# A minibinder against the SET domain of SETD7

The target is the SET domain of the histone-lysine N-methyltransferase SETD7 from Halocynthia roretzi: ELVYAAPSKIPNAGEGLYAKCDVDQDTVMAFYNGVRLKQDEVENRDWSQNSNTISLTDDIAIDVPEEYVSTDNYCASLGHKVNHSFDPNCRYDIYQHPRFGFIKCVRTIRGVSEGDELTVHYT

The starting binder has 72 residues: GFELVRRYLRRKGYSDRVVDLGQRVVREKNDEALEAFLVAVREESEVSASAEKNATIMLLLADQGRDYLPNQ

Co-folded model of the target and the binder:
């Protein structure tokens, strides 16, 4: 386990994801998995439902349903806990899961120290 | 692009202050501006952290010229 969830250092951002130890650049820290939705469905629903939705392809998104957002209920995939920064230390990246195919992951883009909050640029 | 976000924020009842801070985020693209925006959203909305995350995503999508904002 390379990460843990805790209150974010970003004001009013809820929980964030943190490094448990020092890691090098290009390290996969977490998976972003969930239910596949068509992009049209994501576009057409109330945007309040899309807090934890991420694009996978031009046509398909991955969504973490509200009941699985809490780490108490869903701890196998923590990518949705990563908050945004304009100077991030991670990126979302494609990951080929041996059983479930393409998903996304959170991967470091530089060295990260124990206790650092992990961040990505959401777009 | 920012006019779509301005319209959305006004429909949700946010003040001109929140709108102006959102415009600052799009203009300056730094975490300090974003933090100020999120604090203001929280103070005016009494909503969960999800509202702040959604607002951040909307600002970023509108800045990139994306047309899909939440419908009403």
């Amino acid at each position: 386990e390379l990460v843990y969830a805790a209150p974010s250092k970003i004001p009013n951002a809820g929980e964030g994801l943190y490094a448990k130890c020092d890691v090098d650049q290009d390290t996969v820290m977490a998976f972003y998995n969930g239910v596949r939705l068509k992009q049209d469905e994501v576009e057409n629903r109330d945007w309040s439902q899309n807090s934890n939705t991420i694009s996978l392809t031009d046509d398909i998104a991955i969504d973490v349903p509200e009941e699985y957002v809490s780490t108490d209920n869903y701890c196998a995939s923590l990518g949705h806990k990563v908050n945004h920064s304009f100077d991030p230390n991670c990126r979302y990246d494609i990951y080929q899961h041996p059983r479930f195919g393409f998903i996304k992951c959170v991967r470091t883009i530089r060295g990260v120290s124990e206790g650092d909050e992990l961040t990505v640029h959401y777009t | 692009g920012f006019e779509l976000v301005r319209r959305y924020l006004r429909r949700k009842g946010y003040s001109d202050r929140v709108v102006d801070l959102g415009q600052r985020v799009v203009r300056e693209k730094n975490d300090e501006a974003l933090e100020a925006f999120l604090v203001a959203v929280r103070e005016e909305s009494e909503v969960s952290a999800s509202a702040e995350k959604n607002a951040t995503i909307m600002l970023l999508l509108a800045d990139q010229g994306r047309d899909y904002l939440p419908n009403q």

All structures and binding outcomes here are computer predictions, not measurements.

The site has three parts. A target loop carrying Pro11 and Asn12 meets binder helices 3 and 4. The target's Trp47, Ser51 and Asn52 lie along helix 4, with the binder's tail also reaching Trp47. Finally, the target loops bearing His84 to Phe86 and His121 to Thr123 form a largely aromatic patch around binder Leu60.

Each round mutates the incumbent, meaning the best binder so far, and is judged against it.

## Around the aromatic patch

Round 1 puts Lys29→Gln and Pro70→Arg on the binder, and predicted affinity decreases. In the incumbent, Lys29 rests against target Phe86, while Pro70 has no lasting contact. The variant cannot be placed reliably on the target, so contacts cannot tell us which mutation is responsible. Neither is kept.

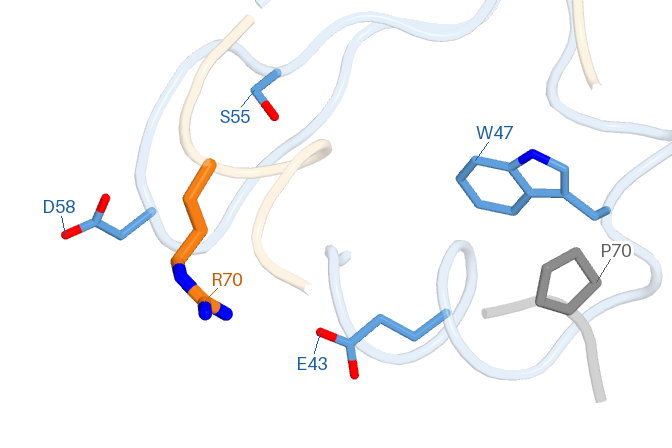
Pro70→Arg overlaid on the earlier pose, with the old side chain in gray, the new one in orange and target Glu43, Trp47, Ser55 and Asp58 in blue. Dashes in these pictures mark polar contacts in a single prediction; only those that persist from model to model count as bonds in the text.

The way I see it, Leu60→Trp in round 2 is a loss for predicted binding. Leu60, on helix 4, nestles among target His84, Phe86, Tyr122 and Thr123. The tryptophan variant has no dependable pose, plausibly because an indole is too bulky for that space. Leucine stays.

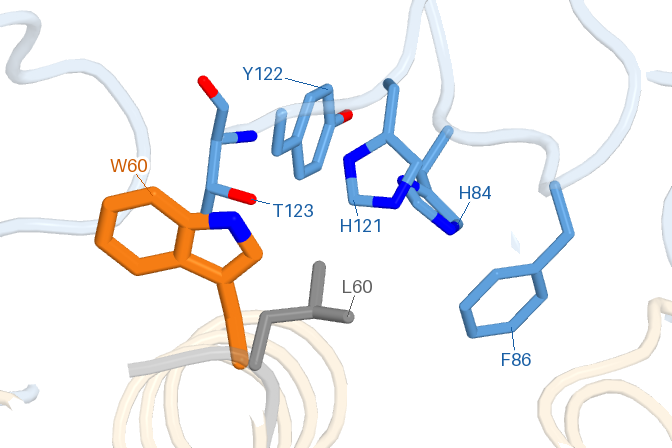
Leu60→Trp overlaid on the earlier pose, among target His84, Phe86, His121, Tyr122 and Thr123.

Consider round 3, Ala51→Phe with Leu61→Tyr, both on helix 4. Predicted affinity is raised. Binder position 51 makes no stable contact before or after, while position 61 trades target Trp47 for Thr123. Binder Ser50 gains a hydrogen bond to target Ser51, and binder Leu60 reaches target His121, although some contacts with target Glu43, Trp47 and Ser48 disappear. The helix may sit more comfortably, but neither mutation can be credited alone. Both enter the incumbent.

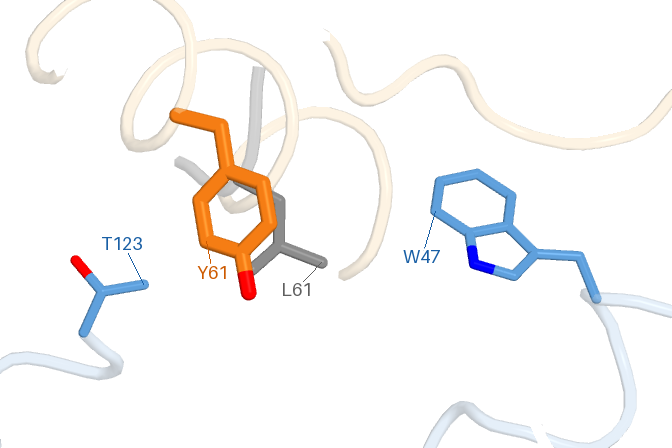
Leu61→Tyr with target Trp47 and Thr123.

## The polar niche beside target Tyr122

Round 4 pairs Lys29→His with Lys53→Arg, and computationally this binder binds far less favorably than the incumbent. Binder His29 still leans on target Phe86. On helix 4, Lys53 lies against target Ser51 and Tyr122, hydrogen bonding to the target's Asn52 and Ser51 backbone. Arginine keeps the packing but bonds instead to the target's Tyr122 and His80 backbone. Its broad guanidinium may suit the niche poorly, though the histidine could share the blame. Both are dropped.

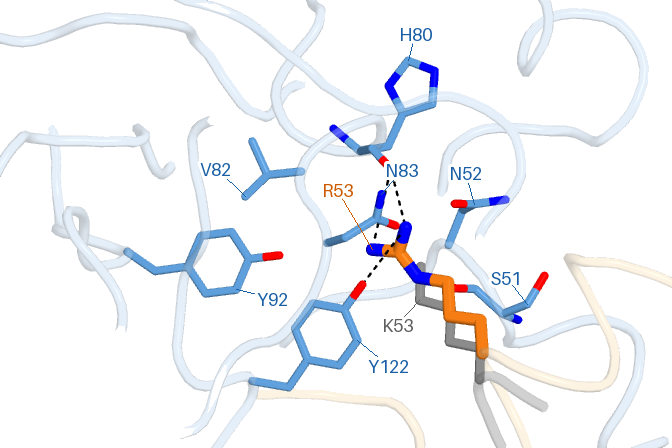
Lys53→Arg with target residues including Ser51, Asn52, His80 and Tyr122.

Round 5 places Lys53→Gln alone on the binder, and predicted affinity falls sharply. Where lysine bonds to target Ser51 and Asn52, glutamine leaves no trustworthy pose to inspect. It can donate hydrogen bonds but is shorter and neutral, which suggests that the niche needs lysine's reach, its charge or both. Lysine remains.

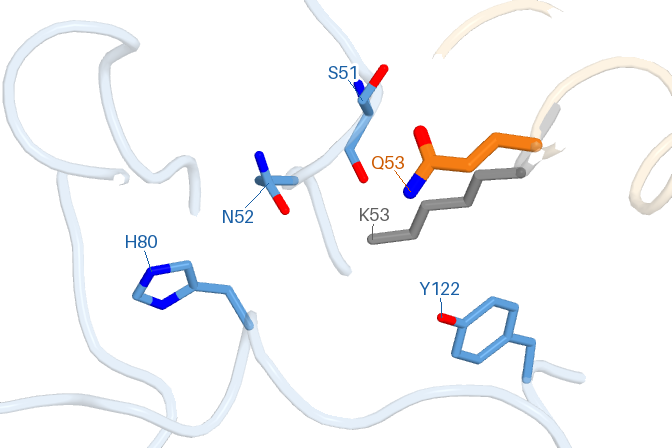
Lys53→Gln overlaid on the earlier pose, with target Ser51, Asn52, His80 and Tyr122.

## Helix 3 at target Pro11

I read round 6, Glu35→Asp, as a gain for predicted binding. Binder Glu35 sits against target Pro11, whereas aspartate, one methylene shorter, only grazes it. Far away, binder Asn71 gains a hydrogen bond to the backbone of target Arg45. The local contacts do not explain the gain, but glutamate's packing appears dispensable. Asp35 is carried forward.

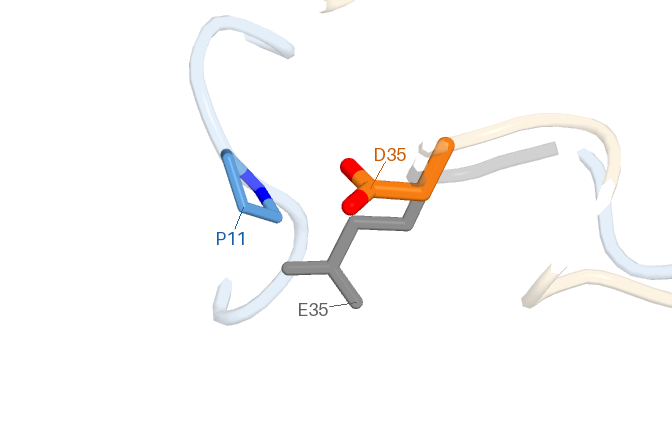
Glu35→Asp beside target Pro11.

## Along helix 4

Take Lys29→Glu with Ser50→Leu in round 7. Modelled affinity is greatly lowered. Binder Glu29 still touches target Phe86, but Leu50 can only press against target Ser51, where serine made a hydrogen bond. The binder shifts, its Lys53 loses hold of target Ser51, and its Leu60 leaves target His121. Added bulk may be dislodging the lysine, although the charge reversal at position 29 cannot be excluded. The incumbent stands.

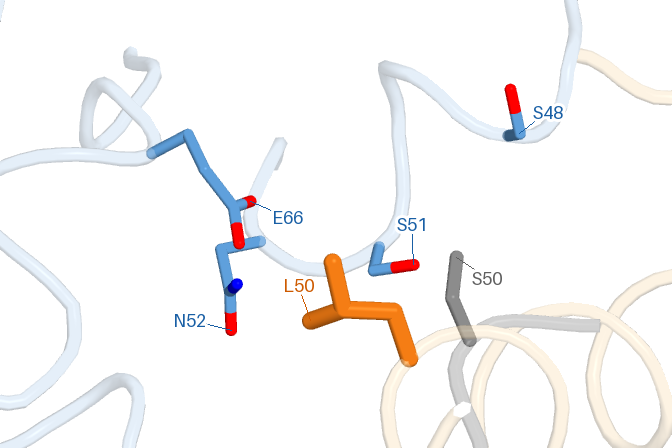
Ser50→Leu with target Ser48, Ser51, Asn52 and Glu66.

In round 8, the binder carrying Lys53→His is computed to bind much less favorably, and is set aside. No credible pose emerges to replace lysine's bonds with target Ser51 and Asn52. Histidine is short, rigid and mostly neutral, so this result, like the glutamine one, points to a need for a slender chain with a charged tip.

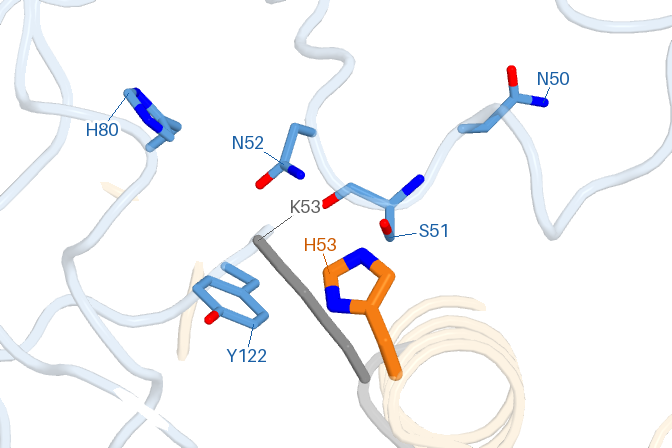
Lys53→His overlaid on the earlier pose, with target Asn50, Ser51, Asn52, His80 and Tyr122.

Round 9 gives the binder Leu60→Val, and predicted affinity decreases. Leucine fits against target His84, Phe86, His121 and Thr123, while valine merely brushes them, and binder Gln64 loses its hydrogen bond to target Thr123. With both a larger and a smaller hydrophobe faring worse, fit seems to matter more than greasiness. Leu60 is retained.

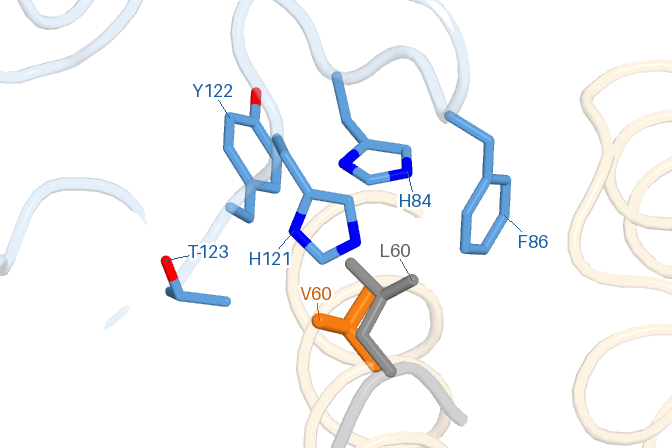
Leu60→Val among target His84, Phe86, His121, Tyr122 and Thr123.

## The rim, from target Phe86 to Asn12 and Trp47

As I see it, round 10, combining Asp31→Glu, Glu52→Asp and Gln64→Val, is a heavy loss for predicted binding. In the incumbent, Asp31 on helix 3 hydrogen bonds to the target's Ser85 and Phe86 backbone. On helix 4, Glu52 skims target Asn12 and Gln64 bonds to target Thr123. The variant's placement is uncertain. Lengthening the aspartate could spoil its geometry, and valine's side chain cannot hydrogen bond, but these effects cannot be separated. None is kept.

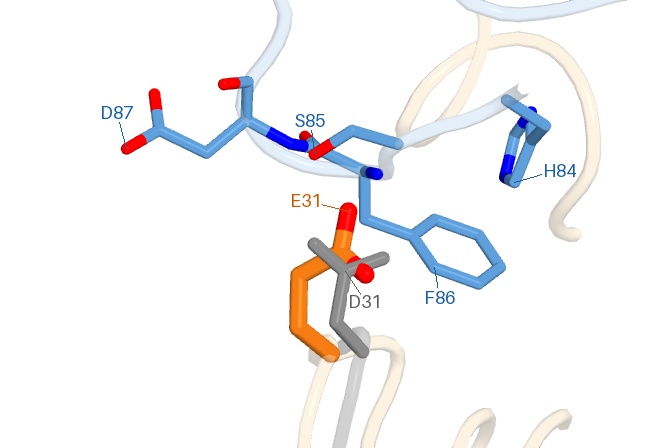
Asp31→Glu overlaid on the earlier pose, with target His84, Ser85, Phe86 and Asp87.

Consider Lys29→Gln with Arg42→Gly in round 11. Predicted affinity is raised, and both join the incumbent. Binder Gln29 keeps the contact with target Phe86. On helix 3, Gly42 gives up most of arginine's contact with target Asn12, which now meets binder Val47 and bonds to the backbone of binder Leu38. Binder Val39 settles against target Pro11, while binder Ser50 and Asn71 lose their hydrogen bonds. Removing a long side chain may let the target loop move closer. Gln29 also featured in the round 1 loss, so its own effect remains unclear.

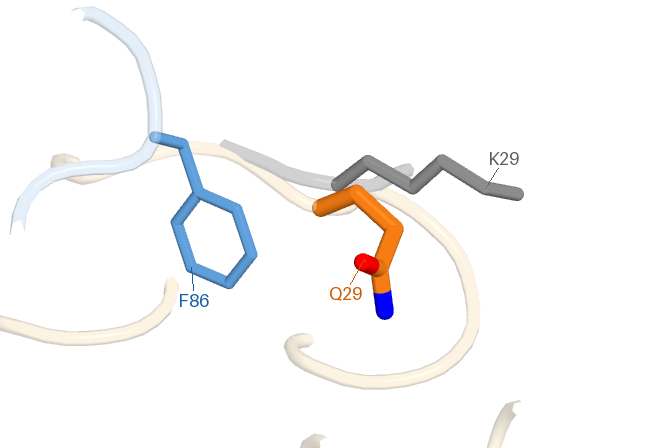
Lys29→Gln beside target Phe86.

Round 12 brings Gln29→Met, Gln64→Leu and Tyr68→Leu, and computationally the binder compares very unfavorably with the incumbent. Beforehand, binder Gln29 contacts target Phe86, Gln64 lightly touches target Thr123, and Tyr68 in the tail lies against target Trp47. Afterwards there is no reliable pose. Losing the aromatic pairing with tryptophan is one possible cause among several. All three are discarded.

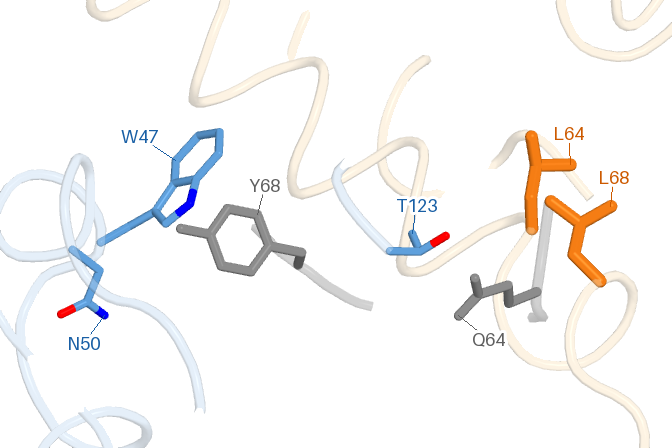
Tyr68→Leu and Gln64→Leu overlaid on the earlier pose, with target Trp47, Asn50 and Thr123.

Round 13 puts Glu52→Ala and Met58→Leu on helix 4, and predicted affinity roughly matches the incumbent's. Alanine scarcely reaches target Asn12 and Ala13, which glutamate covered, and leucine takes over methionine's contact with target Trp47. Binder Leu60 slips off target His121. Both mutated positions look tolerant, unless their effects cancel. The incumbent is unchanged.

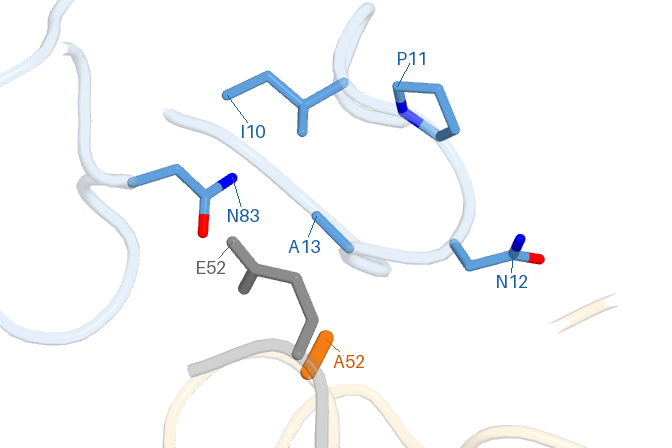
Glu52→Ala with target Ile10, Pro11, Asn12, Ala13 and Asn83.

## The target's Pro11 loop and the binder's tail

To my eye, Leu38→His in round 14 is a large loss for predicted binding. Leu38, on helix 3, touches target Pro11 and bonds through its backbone to target Asn12. Histidine keeps both, reaches target Ile10 and adds a hydrogen bond to the Pro11 backbone. Yet the binder moves, and its Val47, Glu52 and Leu60 lose target Asn12, Ala13 and His121, respectively. New local contacts apparently come at the expense of the wider fit, and Leu38 stays.

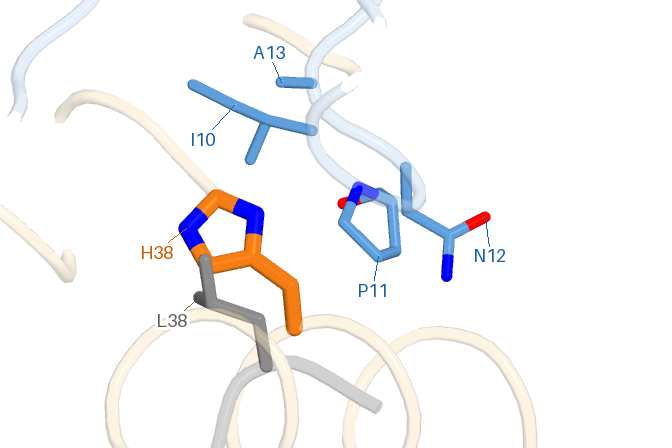
Leu38→His with target Ile10, Pro11, Asn12 and Ala13.

Now take round 15, Gln64→Val with Leu69→Tyr. Expected affinity is much lower, and neither is kept. Binder Gln64 has only a glancing contact with target Thr123, as does the tail's Leu69 with target Trp47, and the variant finds no convincing pose. Such light contacts do not explain the drop. Every variant with a hydrophobe at position 64 has fared badly, though always alongside other mutations.

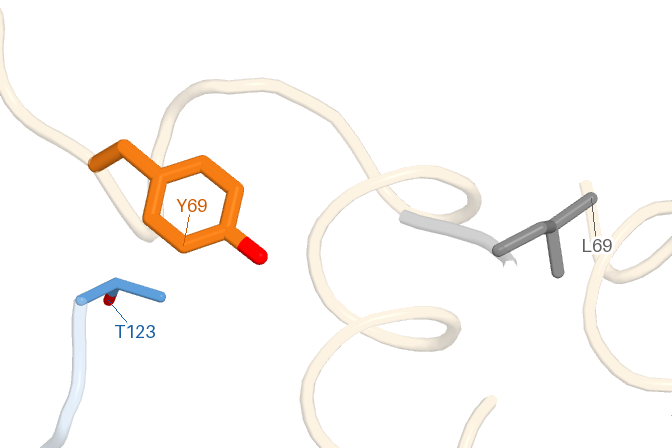
Leu69→Tyr overlaid on the earlier pose, with target Thr123.

In round 16, the binder carrying Asn30→Ser, Asp35→His and Glu52→Ile is computed to bind more favorably, and becomes the incumbent. Binder position 30, in a loop, stays at the fringe of target Phe86. His35 covers target Ile10 as well as Pro11, and Ile52 preserves the contacts with target Asn12 and Ala13. Elsewhere, binder Ser50 regains its bond to target Ser51, Phe51 meets target Trp47, and the Asn71 backbone bonds to target Asp46. This uncharged stretch of target loop may prefer neutral partners to carboxylates, but the credit belongs to the trio.

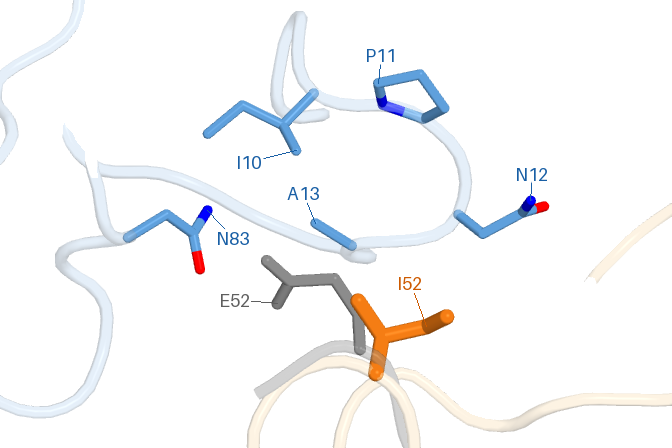
Glu52→Ile with target Ile10, Pro11, Asn12, Ala13 and Asn83.

## The whole interface

The round 16 design is the best overall, with a confidently modelled interface and far better predicted binding than the start. It carries Lys29→Gln, Asn30→Ser, Glu35→His, Arg42→Gly, Ala51→Phe, Glu52→Ile and Leu61→Tyr.

Its sequence is: GFELVRRYLRRKGYSDRVVDLGQRVVREQSDEALHAFLVAVGEESEVSASFIKNATIMLLYADQGRDYLPNQ

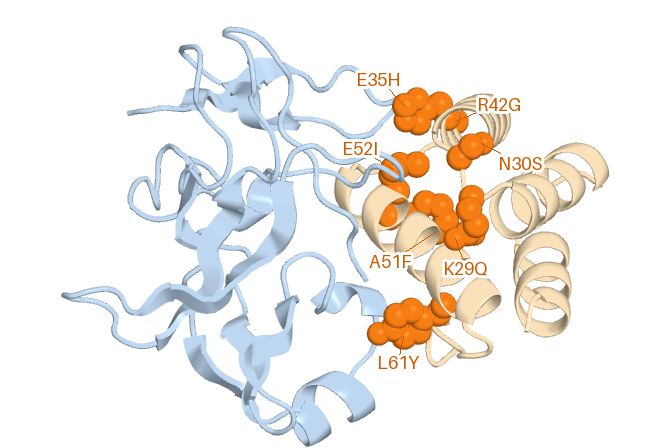
The final complex, with the target in pale blue, the binder in pale orange and side chains that differ from the start as orange spheres.

The predictions favor two binder anchors most clearly: lysine at 53, reaching the niche by target Asn52 and Tyr122, and a medium-sized leucine at 60, against target His84 and Phe86. They also favor leucine over histidine at 38, beside target Pro11.

Evidence from combined mutations is softer. It supports keeping the binder's hydrogen-bonding Asp31, Ser50 and Gln64, along with aromatics at 51 and 68 for target Trp47 and at 61 for target Thr123. Facing the target's Pro11 loop, the favored combination is largely uncharged: His35, Gly42 and Ile52.

On these predictions, avoid replacing binder Lys53, resizing Leu60, making positions 50 or 64 hydrophobic, or adding a local contact that pulls the rest of the binder out of place.